Q: The target is a bacterial HMA domain-containing protein, with this sequence: MSQTTTFGVDGMTCGHCVHAVTTELSALPGVTDVAVDLVVGGSSTVRVTSDAPLADDTVSEAVVEAGYAVTPRRSLL

The starting binder is an antibody Fv: VH: QVQLKESGPGLVAPSQSLSITCTVSGFSLTGYSFHWVRQPPGKGLEWLGMMYSARIDSYNSALKSRLSISKDNSKSQVFLKMNSLQTDDTAMYYCASQEKRDPGRLDYWGQGTSVTVSS VL: DIVMTQSPSSLAMSVGQKVTMNCKSSQSLLDEYSGNDFLAWYQQKPGQSPKLLIYFASNRASGVPDRFIGSGSGTDFTLTISSVEAEDLADYFCQQDDPFTYTFGGGTKVEIK

Backbone model:
């Protein structure tokens, strides 16, 4: 069953950034699609479609390998 | 201060392989892309390829069957390997880099290392 | 692959003259995400490594004198030296970036007479 994981990425500025983030996330097991809405000077929205849930650490490591950082989420508690 | 320094064999016989090391100082390799560029004597610059990560690399299409680029983050080193050298591979070989967030240019260049392919 | 064509291949100018050289790409170099043209210019003096002069078609790199002027967009780019000096004797190369694939132009040799 397909599912979508959405998160923010800081520091993206151009097509190189989109390419790098897409490449690293697409290499994760079970990922079938990656879409990026680029926001220069802010948090860009990334949506990953996968066959199974993606662990937060797995996503974060892929984004770091691309040279960027997942935007921290504020704690709910 | 960022510095790049190439080291290579100098003289290589035809049909042998070339290995060149680029030693990087002044920053971690993470966040930078690394490029290899060569220049035959009296001629222009020829881009060979680049590496940013294991999955983000690119090669000159005319040469890609003979090239590989790799890096060792712990040693701050980037490597070029080229197979099946011929005399027209004689050139100055440069490593160069750019910060990932400053694309489209090569800010840092090594001094180059001369490679002569001759019997 | 994007082809980069530079012209002229060489030129000779007296000190104080304006130098103009051109670079043409086979495809647009505009990055629509950032709005920048990914075109750089390099200077290579005899016996030296290339040095970045201009990035994003028109931005001077740190320490580059303001007589070096990059202009153009899309597929047609120009490097101008507004008043050439003896120290500007060099080869000049343009370079494109098609996300992570680079191509250099053939170069323009500038001689000072």
């Amino acid at each position: 069953m397909s599912q979508t994981t959405t998160f923010g990425v800081d520091g993206m500025t151009c097509g190189h950034c989109v390419h790098a983030v897409t490449t690293e996330l697409s290499a994760l097991p079970g990922v079938t699609d990656v879409a990026v809405d680029l926001v220069v000077g802010g948090s860009s929205t990334v949506r990953v479609t996968s066959d199974a849930p993606l662990a937060d650490d797995t996503v974060s490591e892929a984004v770091v390998e691309a040279g960027y950082a997942v935007t921290p989420r504020r704690s709910l508690l | 201060q960022v510095q790049l320094k190439e080291s290579g064999p100098g003289l290589v016989a035809p049909s042998q392989s070339l290995s060149i090391t680029c030693t990087v100082s002044g920053f971690s390799l993470t966040g930078y892309s690394f490029h290899w560029v060569r220049q035959p004597p009296g001629k222009g610059l020829e881009w060979l390829g680049m590496m940013y990560s294991a999955r983000i690399d690119s090669y000159n299409s005319a040469l890609k069957s003979r090239l590989s680029i790799s890096k060792d983050n712990s040693k701050s080193q980037v490597f070029l390997k080229m197979n099946s050298l011929q005399t027209d591979d004689t050139a100055m070989y440069y490593c160069a880099s750019q910060e990932k967030r400053d694309p489209g240019r090569l800010d840092y260049w090594g001094q180059g290392t001369s490679v002569t392919v001759s019997s | 692959d994007i082809v980069m064509t530079q012209s002229p291949s060489s030129l000779a100018m007296s000190v104080g003259q304006k130098v103009t050289m051109n670079c043409k790409s086979s495809q647009s170099l505009l990055d629509e995400y950032s709005g920048n043209d990914f075109l750089a210019w390099y200077q290579q003096k005899p016996g030296q490594s290339p040095k970045l002069l201009i990035y994003f078609a028109s931005n001077r790199a740190s320490g580059v004198p303001d007589r070096f002027i990059g202009s153009g967009s899309g597929t047609d780019f120009t490097l101008t030296i507004s008043s050439v000096e003896a120290e500007d004797l060099a080869d000049y190369f343009c370079q494109q970036d098609d996300p992570f694939t680079y191509t250099f132009g053939g170069g323009t040799k500038v001689e000072i007479k």

How does it sit on the target?

A: All structures and binding effects here are predicted, not measured, and numbering is sequential along each chain. The VL loops gather around target Cys14, Gly15, His16 and His19. In VH, CDR-H2 lies against the helical target residues Ala20, Thr23, Glu24, Ala27, Glu65 and Ala66, while CDR-H3 reaches the target loop at Gly67 and Tyr68.

Q: What do VH R55Y in CDR-H2 and VH R101L in CDR-H3 do together?

A: Predicted affinity falls, so the starting design remains the template. The pair removes VH Arg55's salt bridge to target Glu24 and replaces VH Arg101, which hydrogen-bonds to the target Gly67 backbone. The candidate has no reliable pose, and neither mutation can be blamed separately.

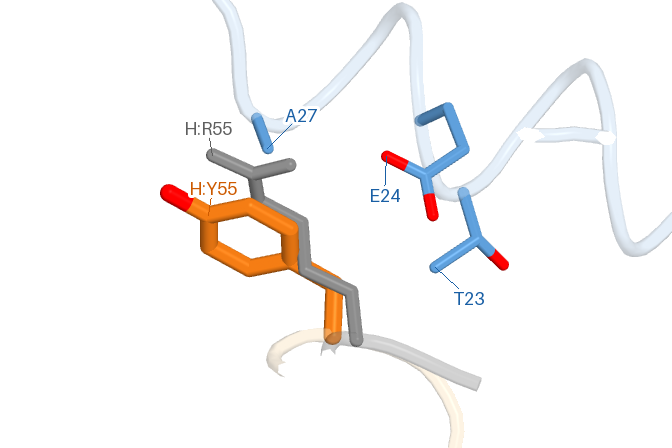
VH R55Y is shown with the old side chain gray, the new one orange, and target Thr23, Glu24 and Ala27 blue. Here and below, any dashes link polar atoms that lie close in one sampled model; the text goes by what most predictions agree on, which may be fewer bonds.

Q: What about VH Y52L in CDR-H2?

A: It is predicted to strengthen binding, and this candidate becomes the template. Tyrosine hydrogen-bonds to the target Ala66 backbone, whereas leucine only grazes Ala20, Glu65 and Ala66. VH Thr30 gains contact with target Val64, and VH Pro103 leaves target Cys14. Accommodating the rigid ring may cost more than its hydrogen bond returns.

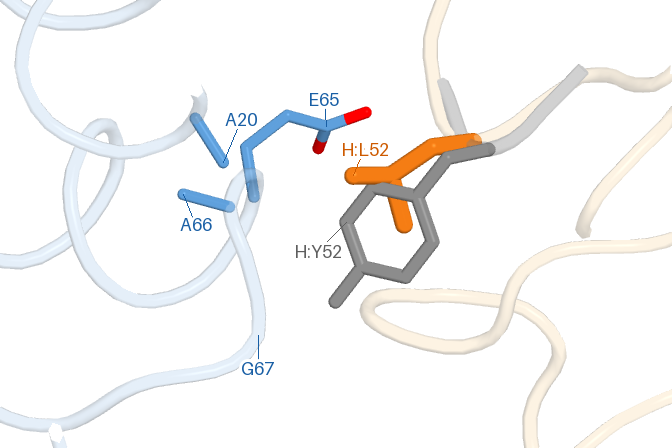
VH Y52L is shown with target Ala20, Glu65, Ala66 and Gly67.

Q: And VL P99V in CDR-L3?

A: It is predicted to weaken binding. Proline rests against target His16, and valine touches Gly15 and His19 as well, so the contacts do not explain the decline.

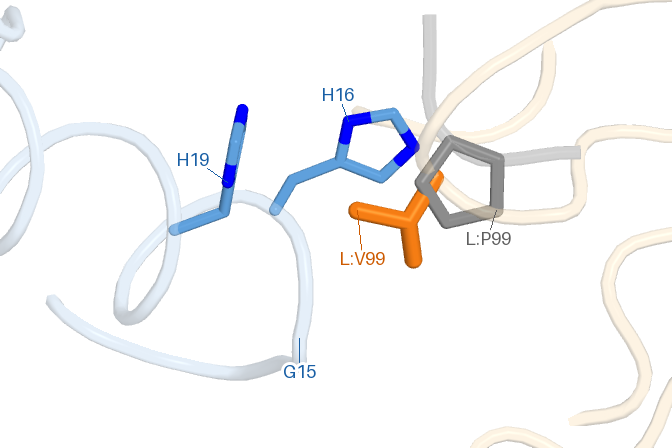
VL P99V appears beside target Gly15, His16 and His19.

Q: How does VH S53G in CDR-H2 fare?

A: Predicted affinity falls. Serine hydrogen-bonds to target Glu24 and lies against Glu65, while glycine hardly reaches either. The backbones of VH Ala54 and Arg55 pick up hydrogen bonds to those glutamates, apparently without making up for the hydroxyl.

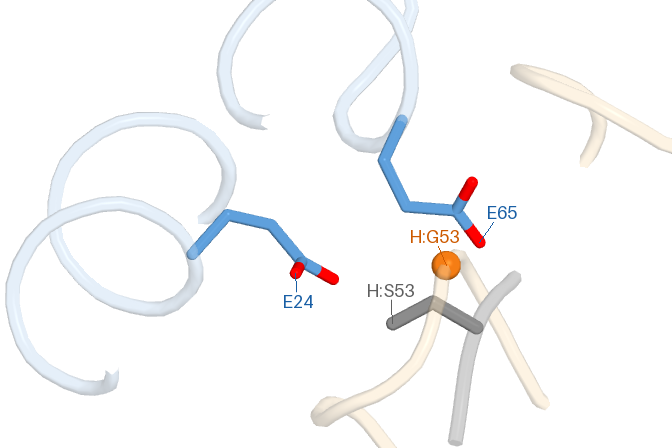
VH S53G is shown with target Glu24 and Glu65.

Q: What happens with VH K100F in CDR-H3?

A: The candidate is far less likely to bind, by the model. Lysine lies against target Gly67, and phenylalanine cannot be placed with confidence. A broad ring may not fit where a slender, charged chain does.

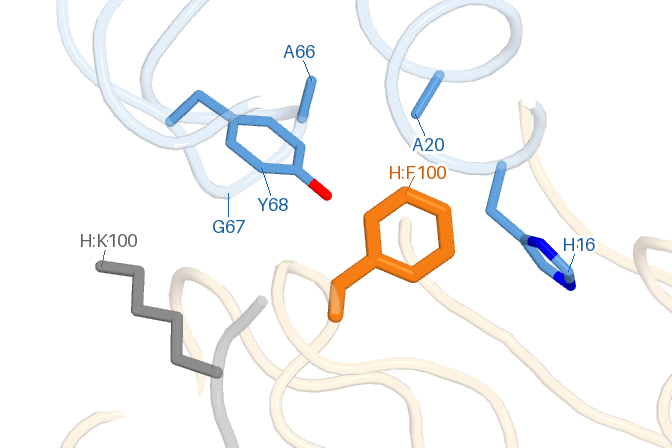
VH K100F is laid onto the template's pose near target Ala66, Gly67 and Tyr68.

Q: And VH S53T?

A: Predicted affinity is about the same, and the template keeps serine. Threonine preserves the hydrogen bond to target Glu24 and the contact with Glu65, suggesting that the shared hydroxyl is what matters.

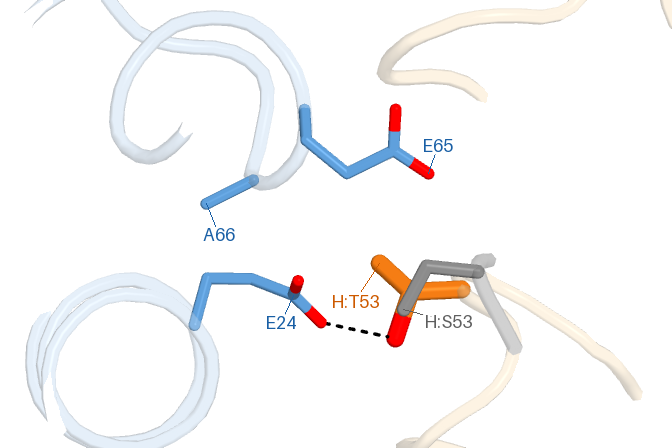
VH S53T appears with target Glu24, Glu65 and Ala66.

Q: What does VH S53P do?

A: It is predicted to impair binding severely. No dependable pose emerges, but proline has no hydroxyl to offer target Glu24, and its constrained backbone may also distort CDR-H2.

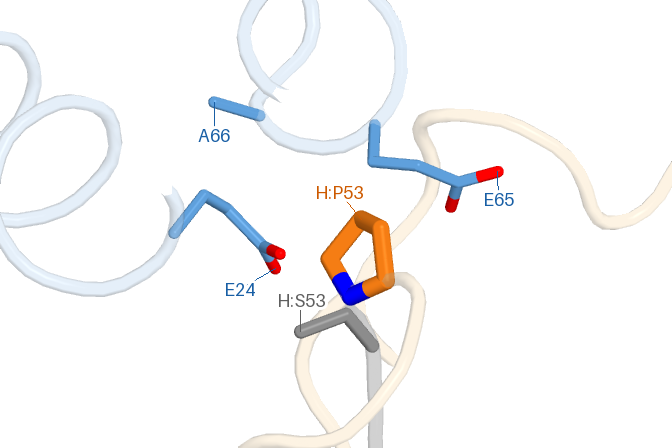
VH S53P is shown beside target Glu24, Glu65 and Ala66.

Q: What about VL S34W in CDR-L1?

A: Predicted affinity falls sharply. Serine just brushes target Thr13 and Cys14. The candidate's pose is uncertain, though tryptophan is plausibly too bulky for this edge of the interface.

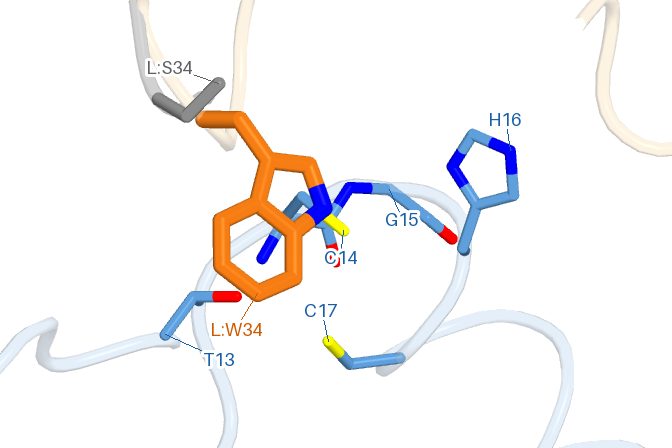
VL S34W is overlaid on the template's pose near target Thr13, Cys14 and Gly15.

Q: How do VH K100H and VL S34H fare together?

A: They are predicted to weaken binding greatly. Rings replace the lysine beside target Gly67 and the serine near target Cys14, and neither can be placed reliably. This echoes the earlier aromatic mutations at these positions, but either histidine, or both, could be responsible.

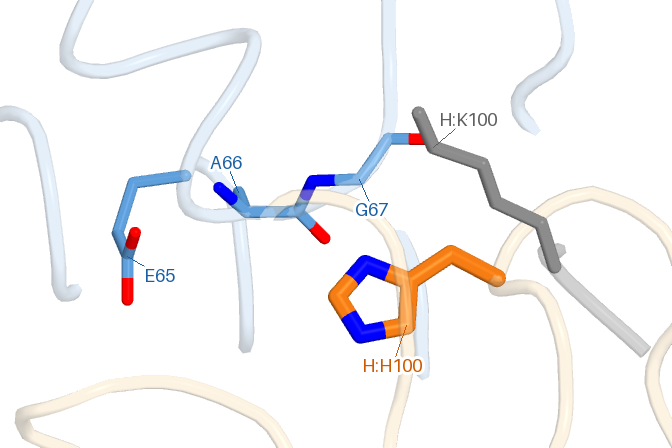
VH K100H is shown with target Glu65, Ala66 and Gly67.

Q: And VH L52K?

A: Predicted binding is essentially unchanged, so leucine stays. Lysine also touches the target only lightly, at His16 and Ala20. VH Lys100 gains hydrogen bonds to target Glu65 and Tyr68, while VH Thr30 and VL Asp97 lose packing contacts. Position 52 seems to accept quite different nonaromatic chains.

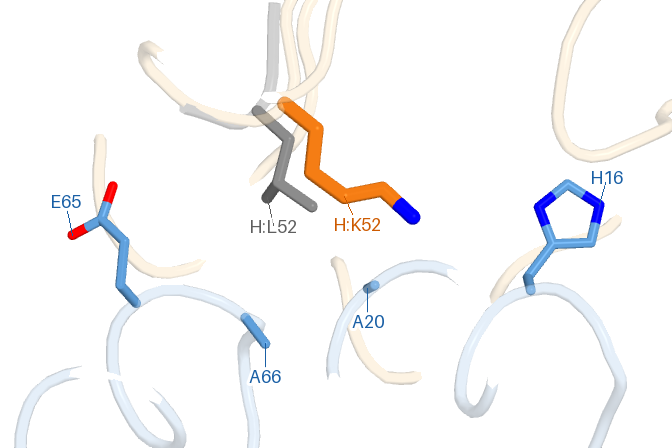
VH L52K appears with target His16, Ala20, Glu65 and Ala66.

Q: What comes of VH R55I?

A: Predicted affinity rises, and the mutation joins the template. Arginine's salt bridge to target Glu24 and contact with Ala27 give way to isoleucine nestling against Thr23 and Glu24. VH Lys100 also gains hydrogen bonds to target Glu65 and Tyr68, though VH Thr30 leaves target Val64. Surface salt bridges compete with water, so compact hydrophobic packing may serve this helix better.

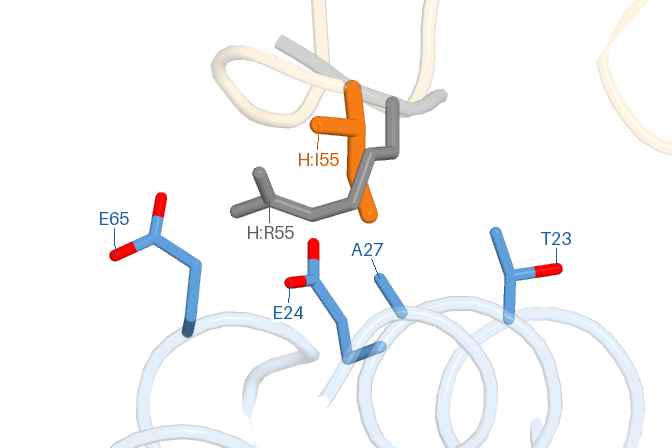
VH R55I is shown with target Thr23, Glu24, Ala27 and Glu65.

Q: What about VL S34G with VL P99L?

A: The pair is predicted to improve binding, and both enter the template. Glycine gives up serine's contact with target Cys14, which VL Tyr33 also loses. Leucine keeps proline's packing against target His16 and adds a backbone hydrogen bond to it. Replacing proline frees a backbone NH and loosens the loop, which might help, but valine does that too and lowers predicted affinity. Neither mutation can take sole credit.

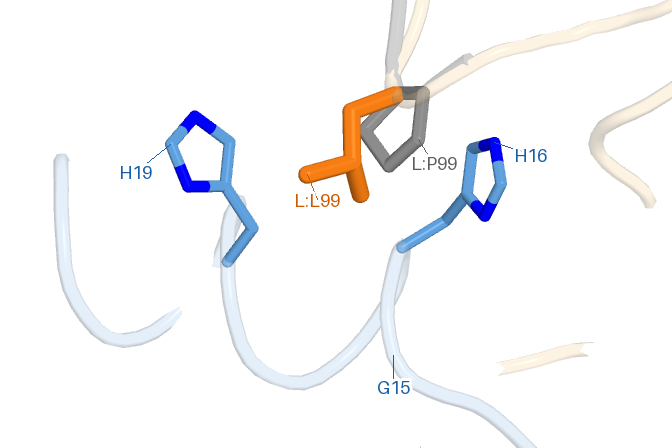
VL P99L appears beside target Gly15, His16 and His19.

Q: How does VL L30Y in CDR-L1 fare?

A: By the model, this candidate is less likely to bind. Neither residue keeps steady contact with the target, and VL Tyr33 regains target Cys14, so the interface offers no clear explanation.

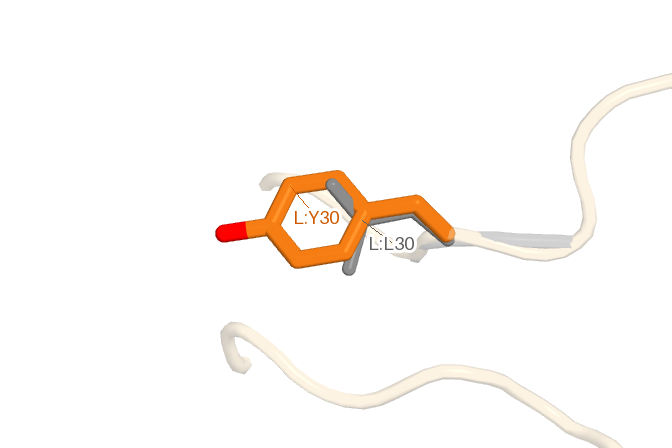
VL L30Y is shown with no target residue close enough to draw.

Q: And VH Q98H in CDR-H3?

A: Predicted affinity holds about level, and the template stays. Neither glutamine nor histidine engages the target consistently, which may be why the swap matters little.

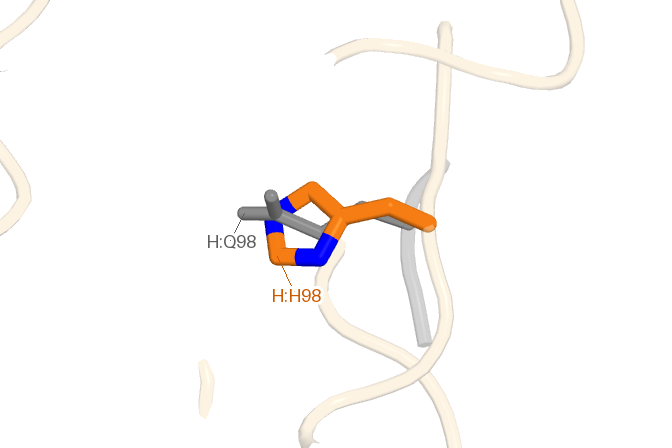
VH Q98H appears without any target residue in drawing range.

Q: What does VH S53G do on the current template?

A: Predicted affinity falls steeply. The serine hydrogen bond to target Glu24 disappears again. This time VH Leu52, Ile56 and Lys100 also lose interactions with target Ala66, Glu24 and Glu65, respectively. Despite gains at VH Thr30 and Ala54, that wider loosening may explain the larger penalty.

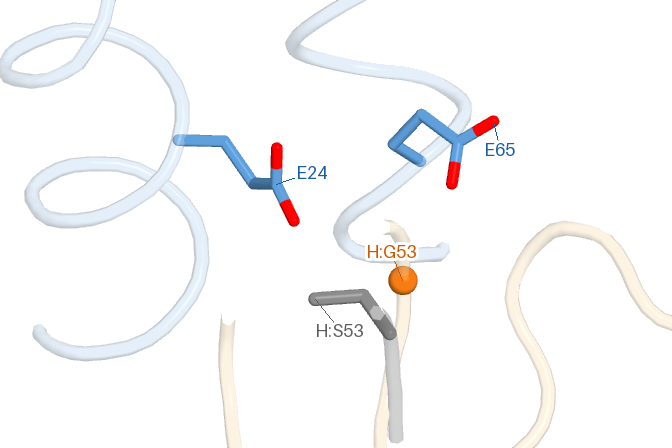
VH S53G is drawn beside target Glu24 and Glu65.

Q: What about VH R101T?

A: Predicted binding hardly changes, so arginine stays. Threonine loses the hydrogen bond to the target Gly67 backbone but still lies against Tyr68, suggesting that this bond is dispensable.

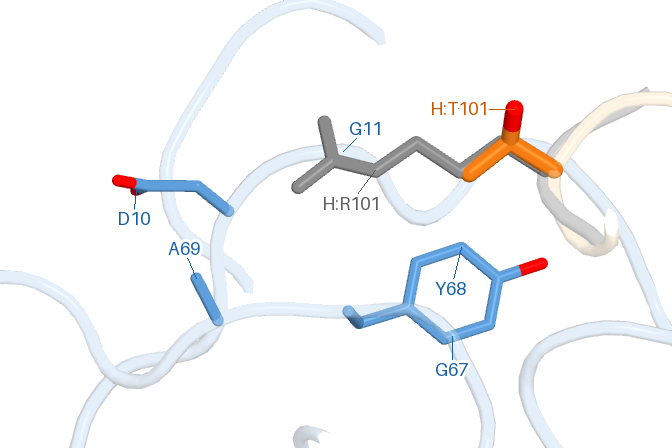
VH R101T is shown with target Gly67, Tyr68 and Ala69.

Q: Which design comes out best overall?

A: The one carrying VH Y52L and R55I with VL S34G and P99L. Its predicted binding is far better than the starting design's, and its interface is modelled with confidence. Its sequence is: VH: QVQLKESGPGLVAPSQSLSITCTVSGFSLTGYSFHWVRQPPGKGLEWLGMMLSAIIDSYNSALKSRLSISKDNSKSQVFLKMNSLQTDDTAMYYCASQEKRDPGRLDYWGQGTSVTVSS VL: DIVMTQSPSSLAMSVGQKVTMNCKSSQSLLDEYGGNDFLAWYQQKPGQSPKLLIYFASNRASGVPDRFIGSGSGTDFTLTISSVEAEDLADYFCQQDDLFTYTFGGGTKVEIK

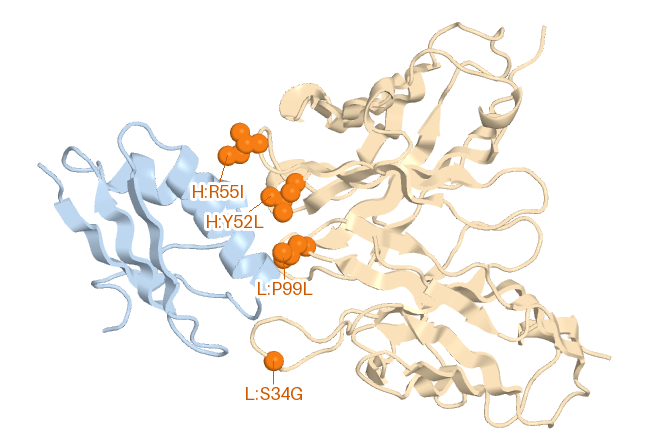
The whole complex is shown with the target pale blue, the binder pale orange and the mutated side chains as orange spheres.

Q: What does this target want from a binder?

A: The predictions favor a small hydroxyl side chain, serine or threonine, at VH 53 to hydrogen-bond with target Glu24. Around it they favor isoleucine at VH 55, packing with VH Ile56 along the target helix, and a nonaromatic chain at VH 52. VH Lys100 is best kept beside target Glu65 and Gly67, while either arginine or threonine at VH 101 can cover target Tyr68.

In VL, Phe38, Asp97, Leu99 and Phe100 surround target His16, and Asp31 and Tyr33 meet target Gly15, though of these only position 99 is varied. Leucine there is favored in combination with glycine at VL 34. The predictions argue against glycine or proline at VH 53, bulky rings at VH 100 or VL 34, tyrosine at VL 30, and valine at VL 99.